Biochemist: One arginine stands out at this site, a charged residue on a strand with hydrophobic neighbours. The target is a DUF5615 domain-containing protein and the binder is a nanobody. Both chains are numbered straight through, not by an antibody scheme.
Target: MKLFADESIDLPIVENLRKDGHFVLYVAEMEPGIQDNEVLKRANKENAVLLTADKDFGELIFRQGLFSQGIILIRLKGLSPKLKGEIVSRVIQKHSSEIRRVFTVITPSIIRIRK
Starting nanobody: QVQLVESGGGLVQAGGSLRLSCAASGRTSSIATMGWFRQAQGKEREFVATIIWSSGSTYYTNSVKGRFTISRDDATNTVYLQMNSLKPEDTAIYYCAADKWIIRSDNPGVEDFEYWGQGTQVTVSS

This is the structural model for those sequences.
Amino acid sequence: MKLFADESIDLPIVENLRKDGHFVLYVAEMEPGIQDNEVLKRANKENAVLLTADKDFGELIFRQGLFSQGIILIRLKGLSPKLKGEIVSRVIQKHSSEIRRVFTVITPSIIRIRK
Amino acid sequence: QVQLVESGGGLVQAGGSLRLSCAASGRTSSIATMGWFRQAQGKEREFVATIIWSSGSTYYTNSVKGRFTISRDDATNTVYLQMNSLKPEDTAIYYCAADKWIIRSDNPGVEDFEYWGQGTQVTVSS
């Protein structure tokens, strides 16, 4: 899966996704500090699913219908980076066909999906 | 704008069976997940089973796996809970729940569901 991770995503999550064979563009490696509207434009230009841990950003994009390939919102704060990476990678691999072009919320025990 | 009506509760002896029904009405096209919770006297409402409407995928709490089966009827917007090998600890008020999100979890909370029925009593005697 092609993913665009904003700065809210921990590096170990990105590393674990790349280890599993995903193509991940990561803002912290490219253009740190870019504004939220530019993050969205870049994700859409790359035809990538936006990966964010920023609840307000993710919900704003969903309400406005501005995403093209989908949004994955991670709500895993408080877990170790290793565990966060394992959870995110497992969810994406198991549910890849149903998480494209939709809004997906990942918590430690629940996956919520809304078109 | 969604209304849920449970039926099928009652008194049954341990080891017996009971089938609950929950009919949804109103804006049912928005429902993506339906399920059952239960509340025993003096306890919190707890998850029992859910079904994802589009795929038919099901989830169960551990204490009911192998004994309870959730199913759906698309034509009538109804979910069923077939309860077999009933035990006294299954005694509770059973609530139907529904939500517009797809919810994939073995342990969803009450806060994950927007619509609720009024409940039906299930009593299992020894």
């Amino acid at each position: 899966m092609k993913l665009f991770a904003d700065e809210s995503i921990d590096l170990p999550i990105v590393e674990n996704l790349r280890k599993d064979g995903h193509f991940v563009l990561y803002v912290a490696e490219m253009e740190p500090g870019i504004q939220d509207n530019e993050v969205l434009k870049r994700a859409n230009k790359e035809n990538a699913v936006l990966l964010t841990a920023d609840k307000d950003f993710g919900e704003l994009i969903f309400r406005q219908g501005l995403f093209s390939q989908g949004i994955i919102l991670i709500r895993l704060k408080g877990l170790s980076p290793k565990l966060k990476g394992e959870i995110v990678s497992r969810v994406i691999q198991k549910h890849s066909s149903e998480i494209r072009r939709v809004f997906t919320v990942i918590t430690p025990s629940i996956i919520r999906i809304r078109k | 704008q969604v209304q849920l009506v449970e039926s099928g509760g009652g008194l049954v002896q341990a080891g017996g069976s009971l089938r609950l029904s929950c009919a949804a009405s109103g804006r049912t096209s928005s429902i993506a997940t339906m399920g059952w919770f239960r509340q025993a006297q003096g306890k919190e409402r707890e998850f029992v089973a859910t079904i994802i409407w589009s795929s038919g995928s099901t989830y169960y709490t551990n204490s009911v796996k192998g004994r309870f089966t959730i199913s759906r009827d698309d034509a009538t917007n109804t979910v069923y809970l077939q309860m077999n090998s009933l035990k006294p600890e299954d005694t509770a008020i059973y609530y139907c729940a529904a939500d517009k999100w797809i919810i994939r979890s073995d342990n969803p909370g009450v806060e994950d569901f927007e619509y609720w029925g009024q409940g039906t009593q299930v009593t299992v005697s020894s």
That arginine is R112. How does the starting nanobody meet it, and what are the judgements of binding based on?

Structural biologist: Through its CDR3 loop. In the model, binder D112 forms a salt bridge with target R112, and binder W101 packs over R112 along with F103, V105, I113 and R114. Nearby, binder R104 forms a salt bridge with target E98. Structures and binding changes alike come from computer modelling and scoring of the interface, not from measurement, so real binding remains unknown.

Biochemist: The starting design is the first reference, then. Take K100G+I103L, both in CDR3. K100 packs on target R114, and I103 lightly touches I110, I111 and R112. What's the effect on binding to the target?

Structural biologist: Positive, by prediction, and the gain is large. G100 now only grazes R114, while L103 packs on I110 and R112. Binder D112 also gains packing on I110. Removing a positive charge from beside R114 probably helps, but the pair was modelled together, so neither mutation can claim the credit. This candidate becomes the reference.

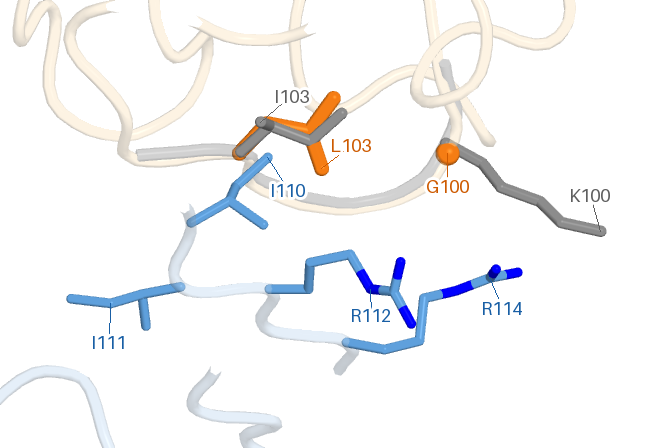
K100G+I103L, with the old side chains in gray, the new ones in orange and target residues I110, I111, R112 and R114 in blue. Here and below, any dashes link polar atoms that lie close in one sampled model; the text follows the consensus of the predictions, so the two can differ.

Biochemist: Next, L103I+R104L. L103 packs on I110 and R112. R104 packs on H95 and E98, with a salt bridge to E98 and a backbone H-bond to I111. Can you tell me, please, whether binding to the target gets worse or better?

Structural biologist: Worse, most likely, and by a lot. I103 still packs on I110 but no longer on R112. L104 keeps the backbone H-bond and packs on H95, I111 and I113, yet it has no charge to pair with E98. That lost pairing is a plausible cause, though the two mutations can't be separated here. The reference stays.

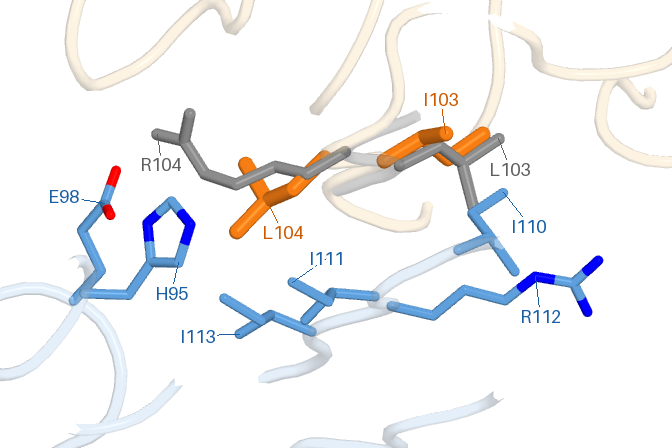
L103I+R104L beside target residues H95, E98, I110, I111, R112 and I113.

Biochemist: Now W101L, at the tryptophan that covers F103, V105, R112, I113 and R114. Does this variant enhance binding of the binder to the target?

Structural biologist: No, it is predicted to reduce binding, and strongly. The model no longer settles on a reliable placement, so the new contacts can't be read. Leucine is hydrophobic too, but it is smaller and has no aromatic ring, so it probably can't cover the same surface. The reference keeps W101.

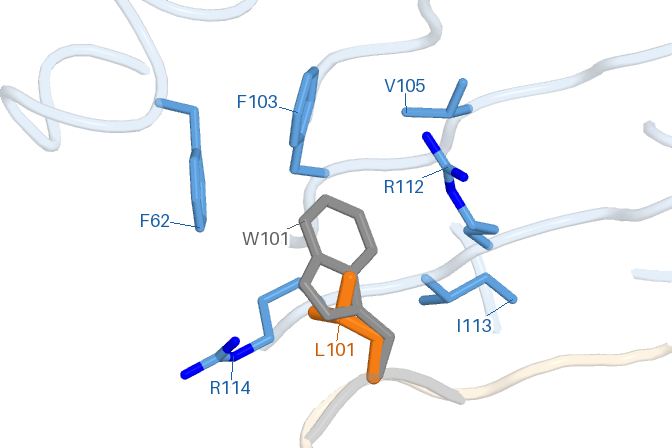
W101L, laid onto the reference's pose, near target residues F62, F103, V105, R112, I113 and R114.

Biochemist: G100L puts a hydrophobic side chain where the reference has none, close to target R114. What happens to binding?

Structural biologist: It likely stays put. L100 grazes R114 just as G100 does, so the added side chain seems to find nothing new to hold. With no predicted gain, the candidate isn't carried forward.

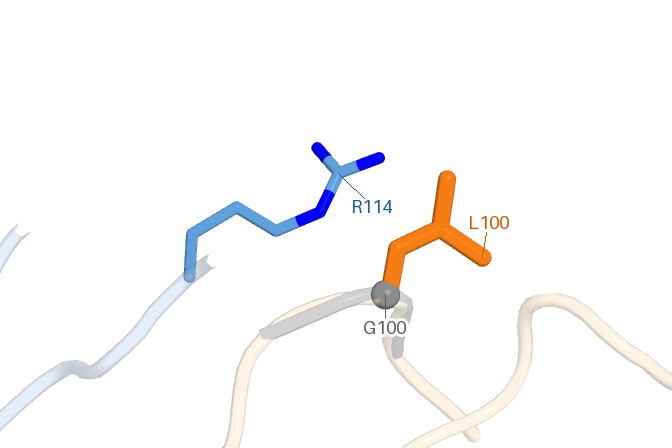
G100L beside target residue R114.

Biochemist: Further along CDR3, P108 makes slight contact with target I110. Quick sanity check on P108R: gain, loss, or wash?

Structural biologist: Loss, according to the model, and a large one. The predicted complex becomes too uncertain to read contacts from. Since P108 has so little contact to lose, the interface doesn't really explain the size of the drop. A charged side chain beside hydrophobic I110 may be a poor match. P108 stays in the reference.

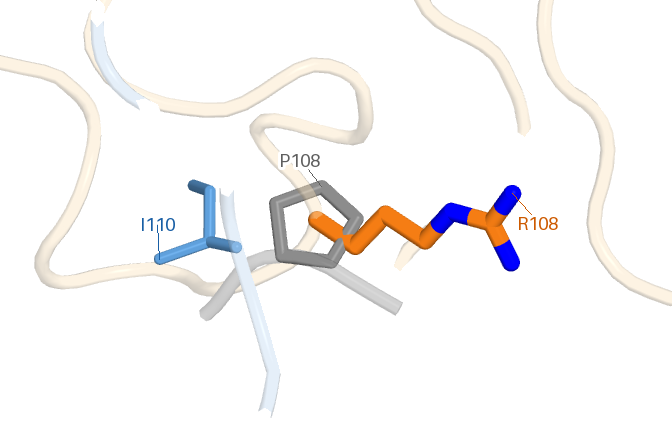
P108R, laid onto the reference's pose, near target residue I110.

Biochemist: Back to the tryptophan, this time with a long, positively charged replacement: W101R. What's the effect on binding to the target?

Structural biologist: Negative, in the predictions, and heavily so. Again there is no dependable placement to inspect. In the reference, W101 packs across F103, V105, R112, I113 and R114. Arginine lacks the aromatic surface and would bring a positive charge towards two target arginines, which probably counts against it. The reference is unchanged.

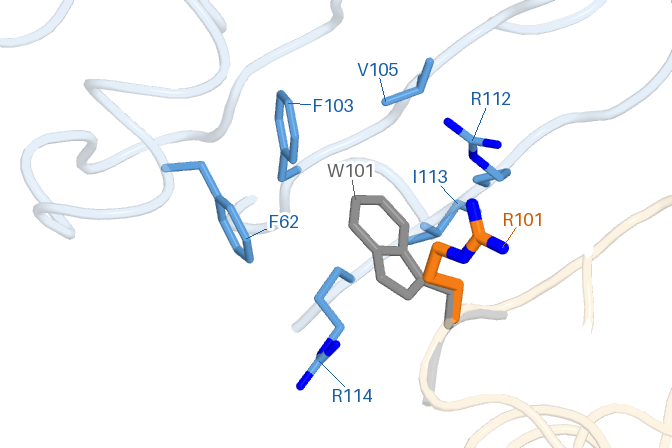
W101R, laid onto the reference's pose, near target residues F62, F103, V105, R112, I113 and R114.

Biochemist: S105 uses its side chain to H-bond to the backbone of target S109, and it also packs on I110. Can you tell me, please, whether binding to the target gets worse or better with the S105R variant?

Structural biologist: Worse, most likely, and far worse. The model can't place this interface with confidence, so there is no sign that the serine's contacts survive. Arginine is much larger, and the likeliest problem is fitting it where a small side chain sat. S105 remains.

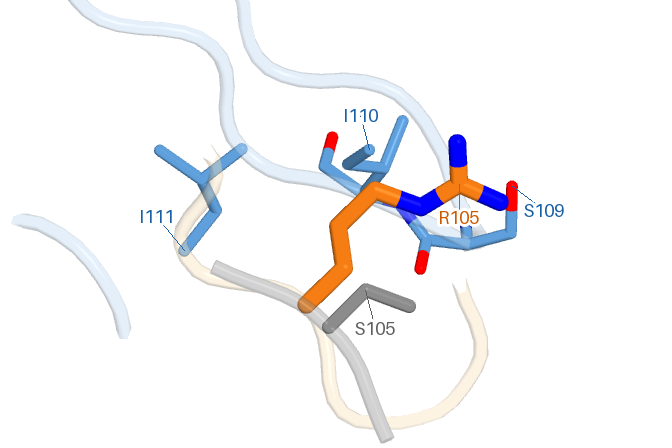
S105R, laid onto the reference's pose, near target residues S109, I110 and I111.

Biochemist: I102L+R104V changes two CDR3 neighbours. I102 packs on target I113 and shares a backbone H-bond with it, while R104 reaches H95, E98 and I111. Does this variant enhance binding of the binder to the target?

Structural biologist: No, it is expected to reduce binding, by a large margin. L102 keeps both the packing and the backbone H-bond with I113. V104 keeps its backbone H-bond to I111 and packs on H95 and I111, but contact with E98 is gone. The missing charge pair is the clearest difference, although the mutations came together. The reference stands.

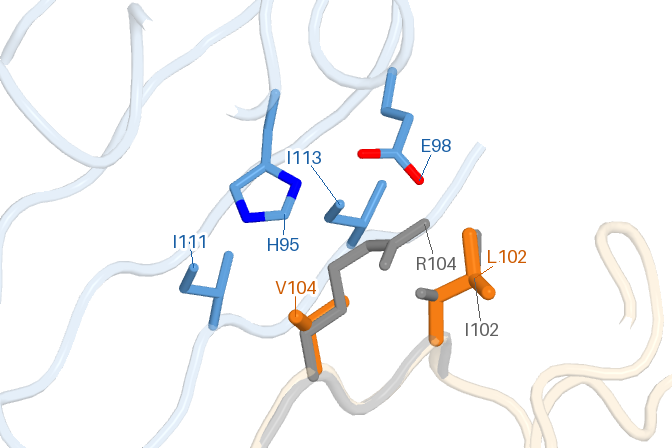
I102L+R104V beside target residues H95, E98, I111 and I113.

Biochemist: G100D+R104S places a negative charge near target R114 and a short polar side chain opposite H95 and E98. What happens to binding in this variant?

Structural biologist: It likely goes down, clearly but less drastically than in the heaviest losses. D100 still only grazes R114. S104 H-bonds to H95, packs on I111 and keeps the backbone H-bond there, but it can't form the salt bridge with E98. Elsewhere, binder Y59 gains an H-bond to target K94. These new polar contacts apparently don't make up for what is lost, and the pair leaves the blame unassigned. The reference holds.

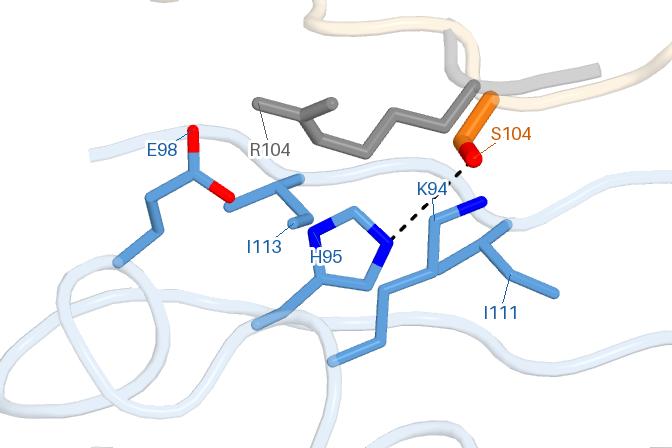
R104S, from the G100D+R104S candidate, beside target residues K94, H95, E98, I111 and I113.

Biochemist: Then there is L103V on its own, at the leucine packing on I110 and R112. Quick sanity check: gain, loss, or wash?

Structural biologist: Loss, as modelled, and a large one for such a modest change. No trustworthy pose comes out, so the contacts can't be compared. Valine is hydrophobic but shorter, and probably fills the space by I110 and R112 less well. Because this mutation stands alone, the predicted loss belongs to position 103. L103 stays.

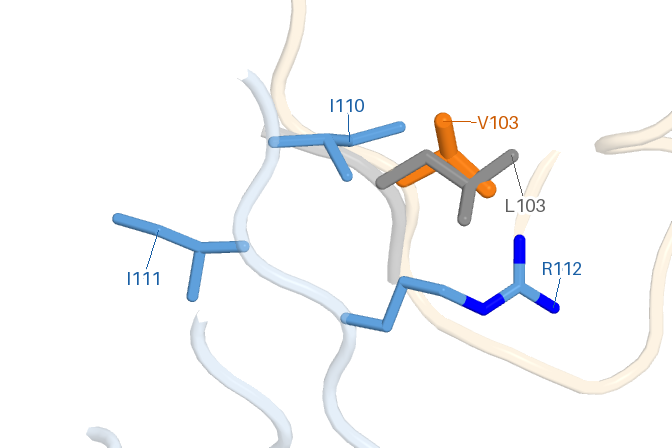
L103V beside target residues I110, I111 and R112.

Biochemist: I102L+R104E reverses the charge at position 104, opposite target E98, and again puts leucine next to I113. What's the effect on binding to the target?

Structural biologist: Negative, says the model, and severely. Neither new side chain is placed reliably. Glutamate would set a negative charge against E98 where the reference has an attractive pair, so repulsion is a reasonable inference. I102L is present too, so the result isn't purely about position 104. The reference is kept.

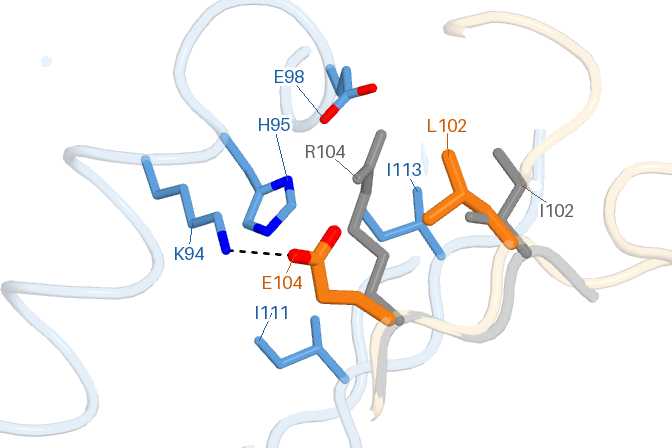
I102L+R104E beside target residues K94, H95, E98, I111 and I113.

Biochemist: L103I+R104I puts isoleucine at both neighbouring positions. Can you tell me, please, whether binding to the target gets worse or better?

Structural biologist: Worse, most likely, a plain loss rather than a huge one. I103 drops to light contact with I110, I111 and R112. I104 packs on H95 and I111 and keeps the backbone H-bond to I111, but gives up the salt bridge with E98. Both positions lose something, so the cause may be shared. The reference remains.

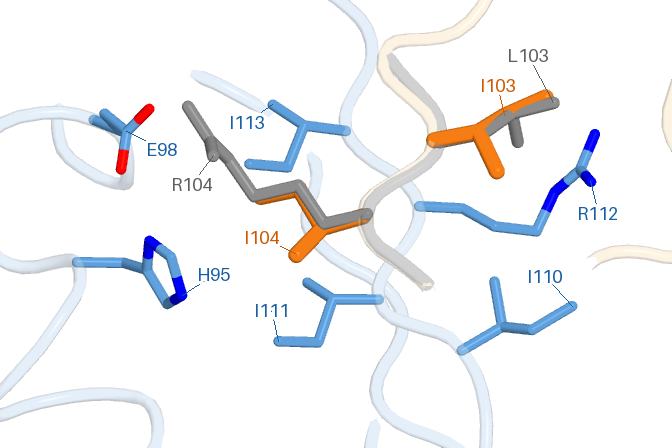
L103I+R104I beside target residues H95, E98, I110, I111, R112 and I113.

Biochemist: I102V+L103F trims one hydrophobic side chain and swaps its neighbour for an aromatic one. Does this variant enhance binding of the binder to the target?

Structural biologist: No, it reduces binding in the predictions, and by a lot. The contacts that I102 makes with I113, and L103 with I110 and R112, can't be traced in the new model. Phenylalanine's bulk may fit badly, but the pairing prevents a firm verdict on either mutation. Neither is kept.

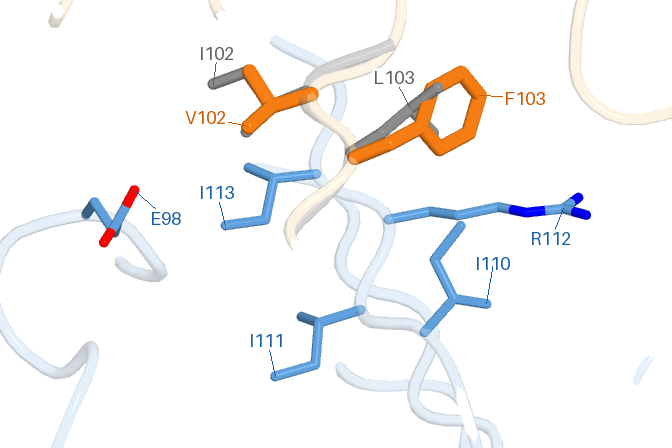
I102V+L103F beside target residues E98, I110, I111, R112 and I113.

Biochemist: With L103Y+R104A, a larger aromatic residue with a hydroxyl sits beside a very small one. What happens to binding?

Structural biologist: It likely goes down, and steeply. The model commits to no clear arrangement for either residue. Alanine can't replace arginine's charge opposite E98, which probably contributes, while the tyrosine's share is unknown. The reference is still the one with L103 and R104.

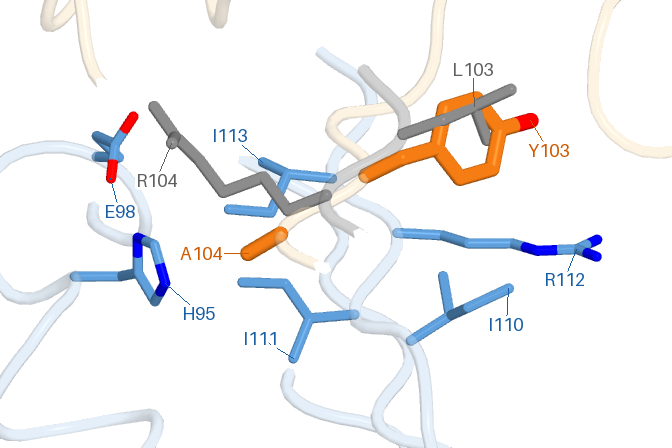
L103Y+R104A beside target residues H95, E98, I110, I111, R112 and I113.

Biochemist: Position 108 again, now as P108Y, an uncharged aromatic residue near target I110. Quick sanity check: gain, loss, or wash?

Structural biologist: Gain, in the model's estimate, and a plain one. Oddly, Y108 touches I110 as lightly as P108 did, so the listed contacts don't explain the improvement. Tyrosine's aromatic ring may suit these hydrophobic surroundings, but that is a tentative reading. The candidate becomes the new reference, with Y108 in place.

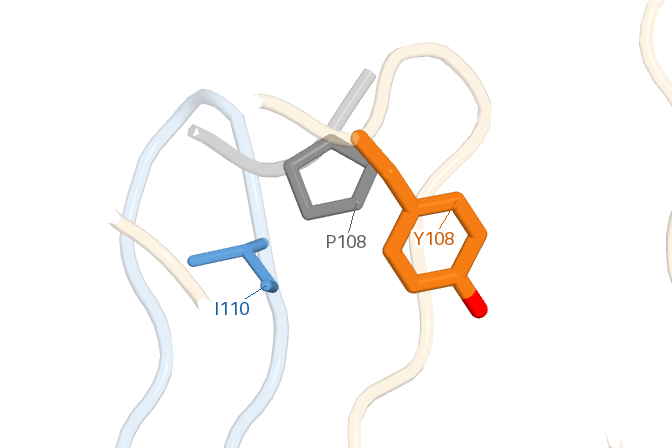
P108Y beside target residue I110.

Biochemist: D99 lies at the start of this stretch of CDR3, and in the reference it forms a salt bridge with target R112. What's the effect of D99P on binding to the target?

Structural biologist: Negative, by prediction, and strongly so. The model gives no reliable view of the new interface. Proline has no charge to offer R112, so losing the salt bridge is the simplest explanation. D99 stays.

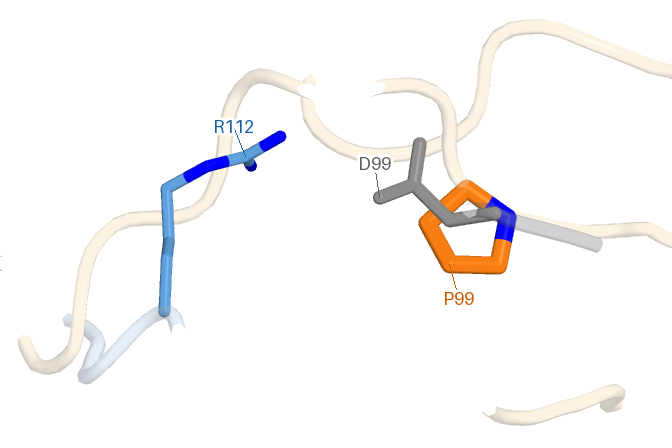
D99P, laid onto the reference's pose, near target residue R112.

Biochemist: L103E+R104F puts a negative charge at 103 and an aromatic ring at 104, in place of the leucine on I110 and R112 and the arginine paired with E98. Can you tell me, please, whether binding to the target gets worse or better?

Structural biologist: Worse, most likely, by a wide margin. Neither residue can be located with confidence. Phenylalanine can't pair with E98, and glutamate is a doubtful substitute for a hydrophobic side chain beside I110, but their effects can't be told apart. The reference is retained.

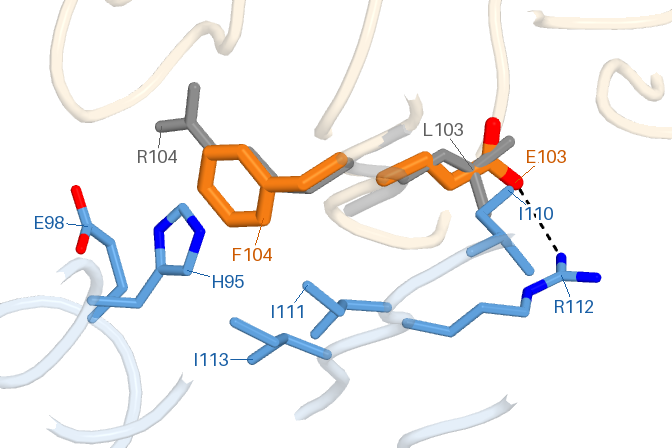
L103E+R104F beside target residues H95, E98, I110, I111, R112 and I113.

Biochemist: And L103W alone, the largest aromatic side chain at the position facing I110 and R112. Does this variant enhance binding of the binder to the target?

Structural biologist: No, it is predicted to reduce binding, by a large amount. The modelled interface is too unsure to show where W103 goes. Tryptophan is much bulkier than leucine, so crowding is the likely trouble. The reference is unchanged.

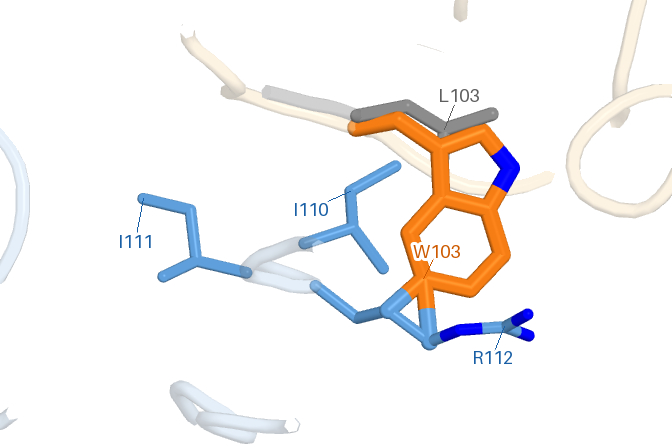
L103W beside target residues I110, I111 and R112.

Biochemist: Which design comes out on top, then?

Structural biologist: The reference carrying K100G, I103L and P108Y, with a large predicted gain over the starting nanobody.
Best design: QVQLVESGGGLVQAGGSLRLSCAASGRTSSIATMGWFRQAQGKEREFVATIIWSSGSTYYTNSVKGRFTISRDDATNTVYLQMNSLKPEDTAIYYCAADGWILRSDNYGVEDFEYWGQGTQVTVSS

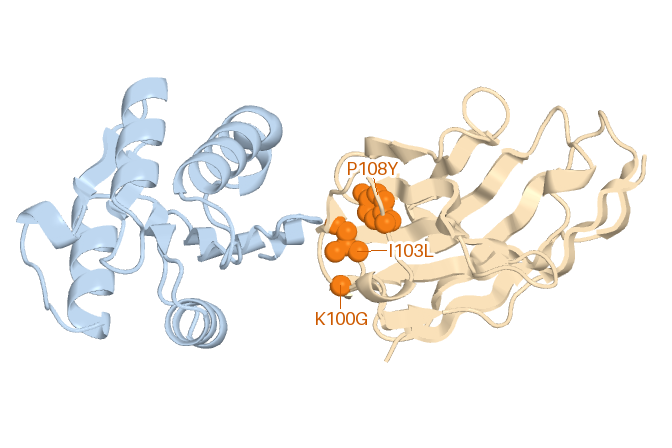
The whole final complex, with the target in pale blue, the nanobody in pale orange and the side chains that differ from the start as orange spheres.

Biochemist: What does this target want from a binder?

Structural biologist: The predictions favor a CDR3 that combines hydrophobic cover with well-placed charge. At 101, keep tryptophan over F103, V105, R112, I113 and R114, since neither leucine nor arginine replaces it. At 103, choose leucine for I110 and R112; valine and tryptophan each fail alone in the model, one smaller and one larger.

At 99, a negative charge suits R112. At 104, a positive charge suits E98, and every replacement is predicted to weaken binding, though always alongside a second mutation. At 105, keep a small side chain that can H-bond to the backbone of S109, and avoid arginine.

Position 102 is less certain. Isoleucine serves I113 well, and leucine can keep the same contacts, but no mutation there was modelled alone. Position 100 needs little, as glycine and leucine score alike, and lysine near R114 looks dispensable. At 108, tyrosine is favored and arginine is not, for reasons the contacts leave open.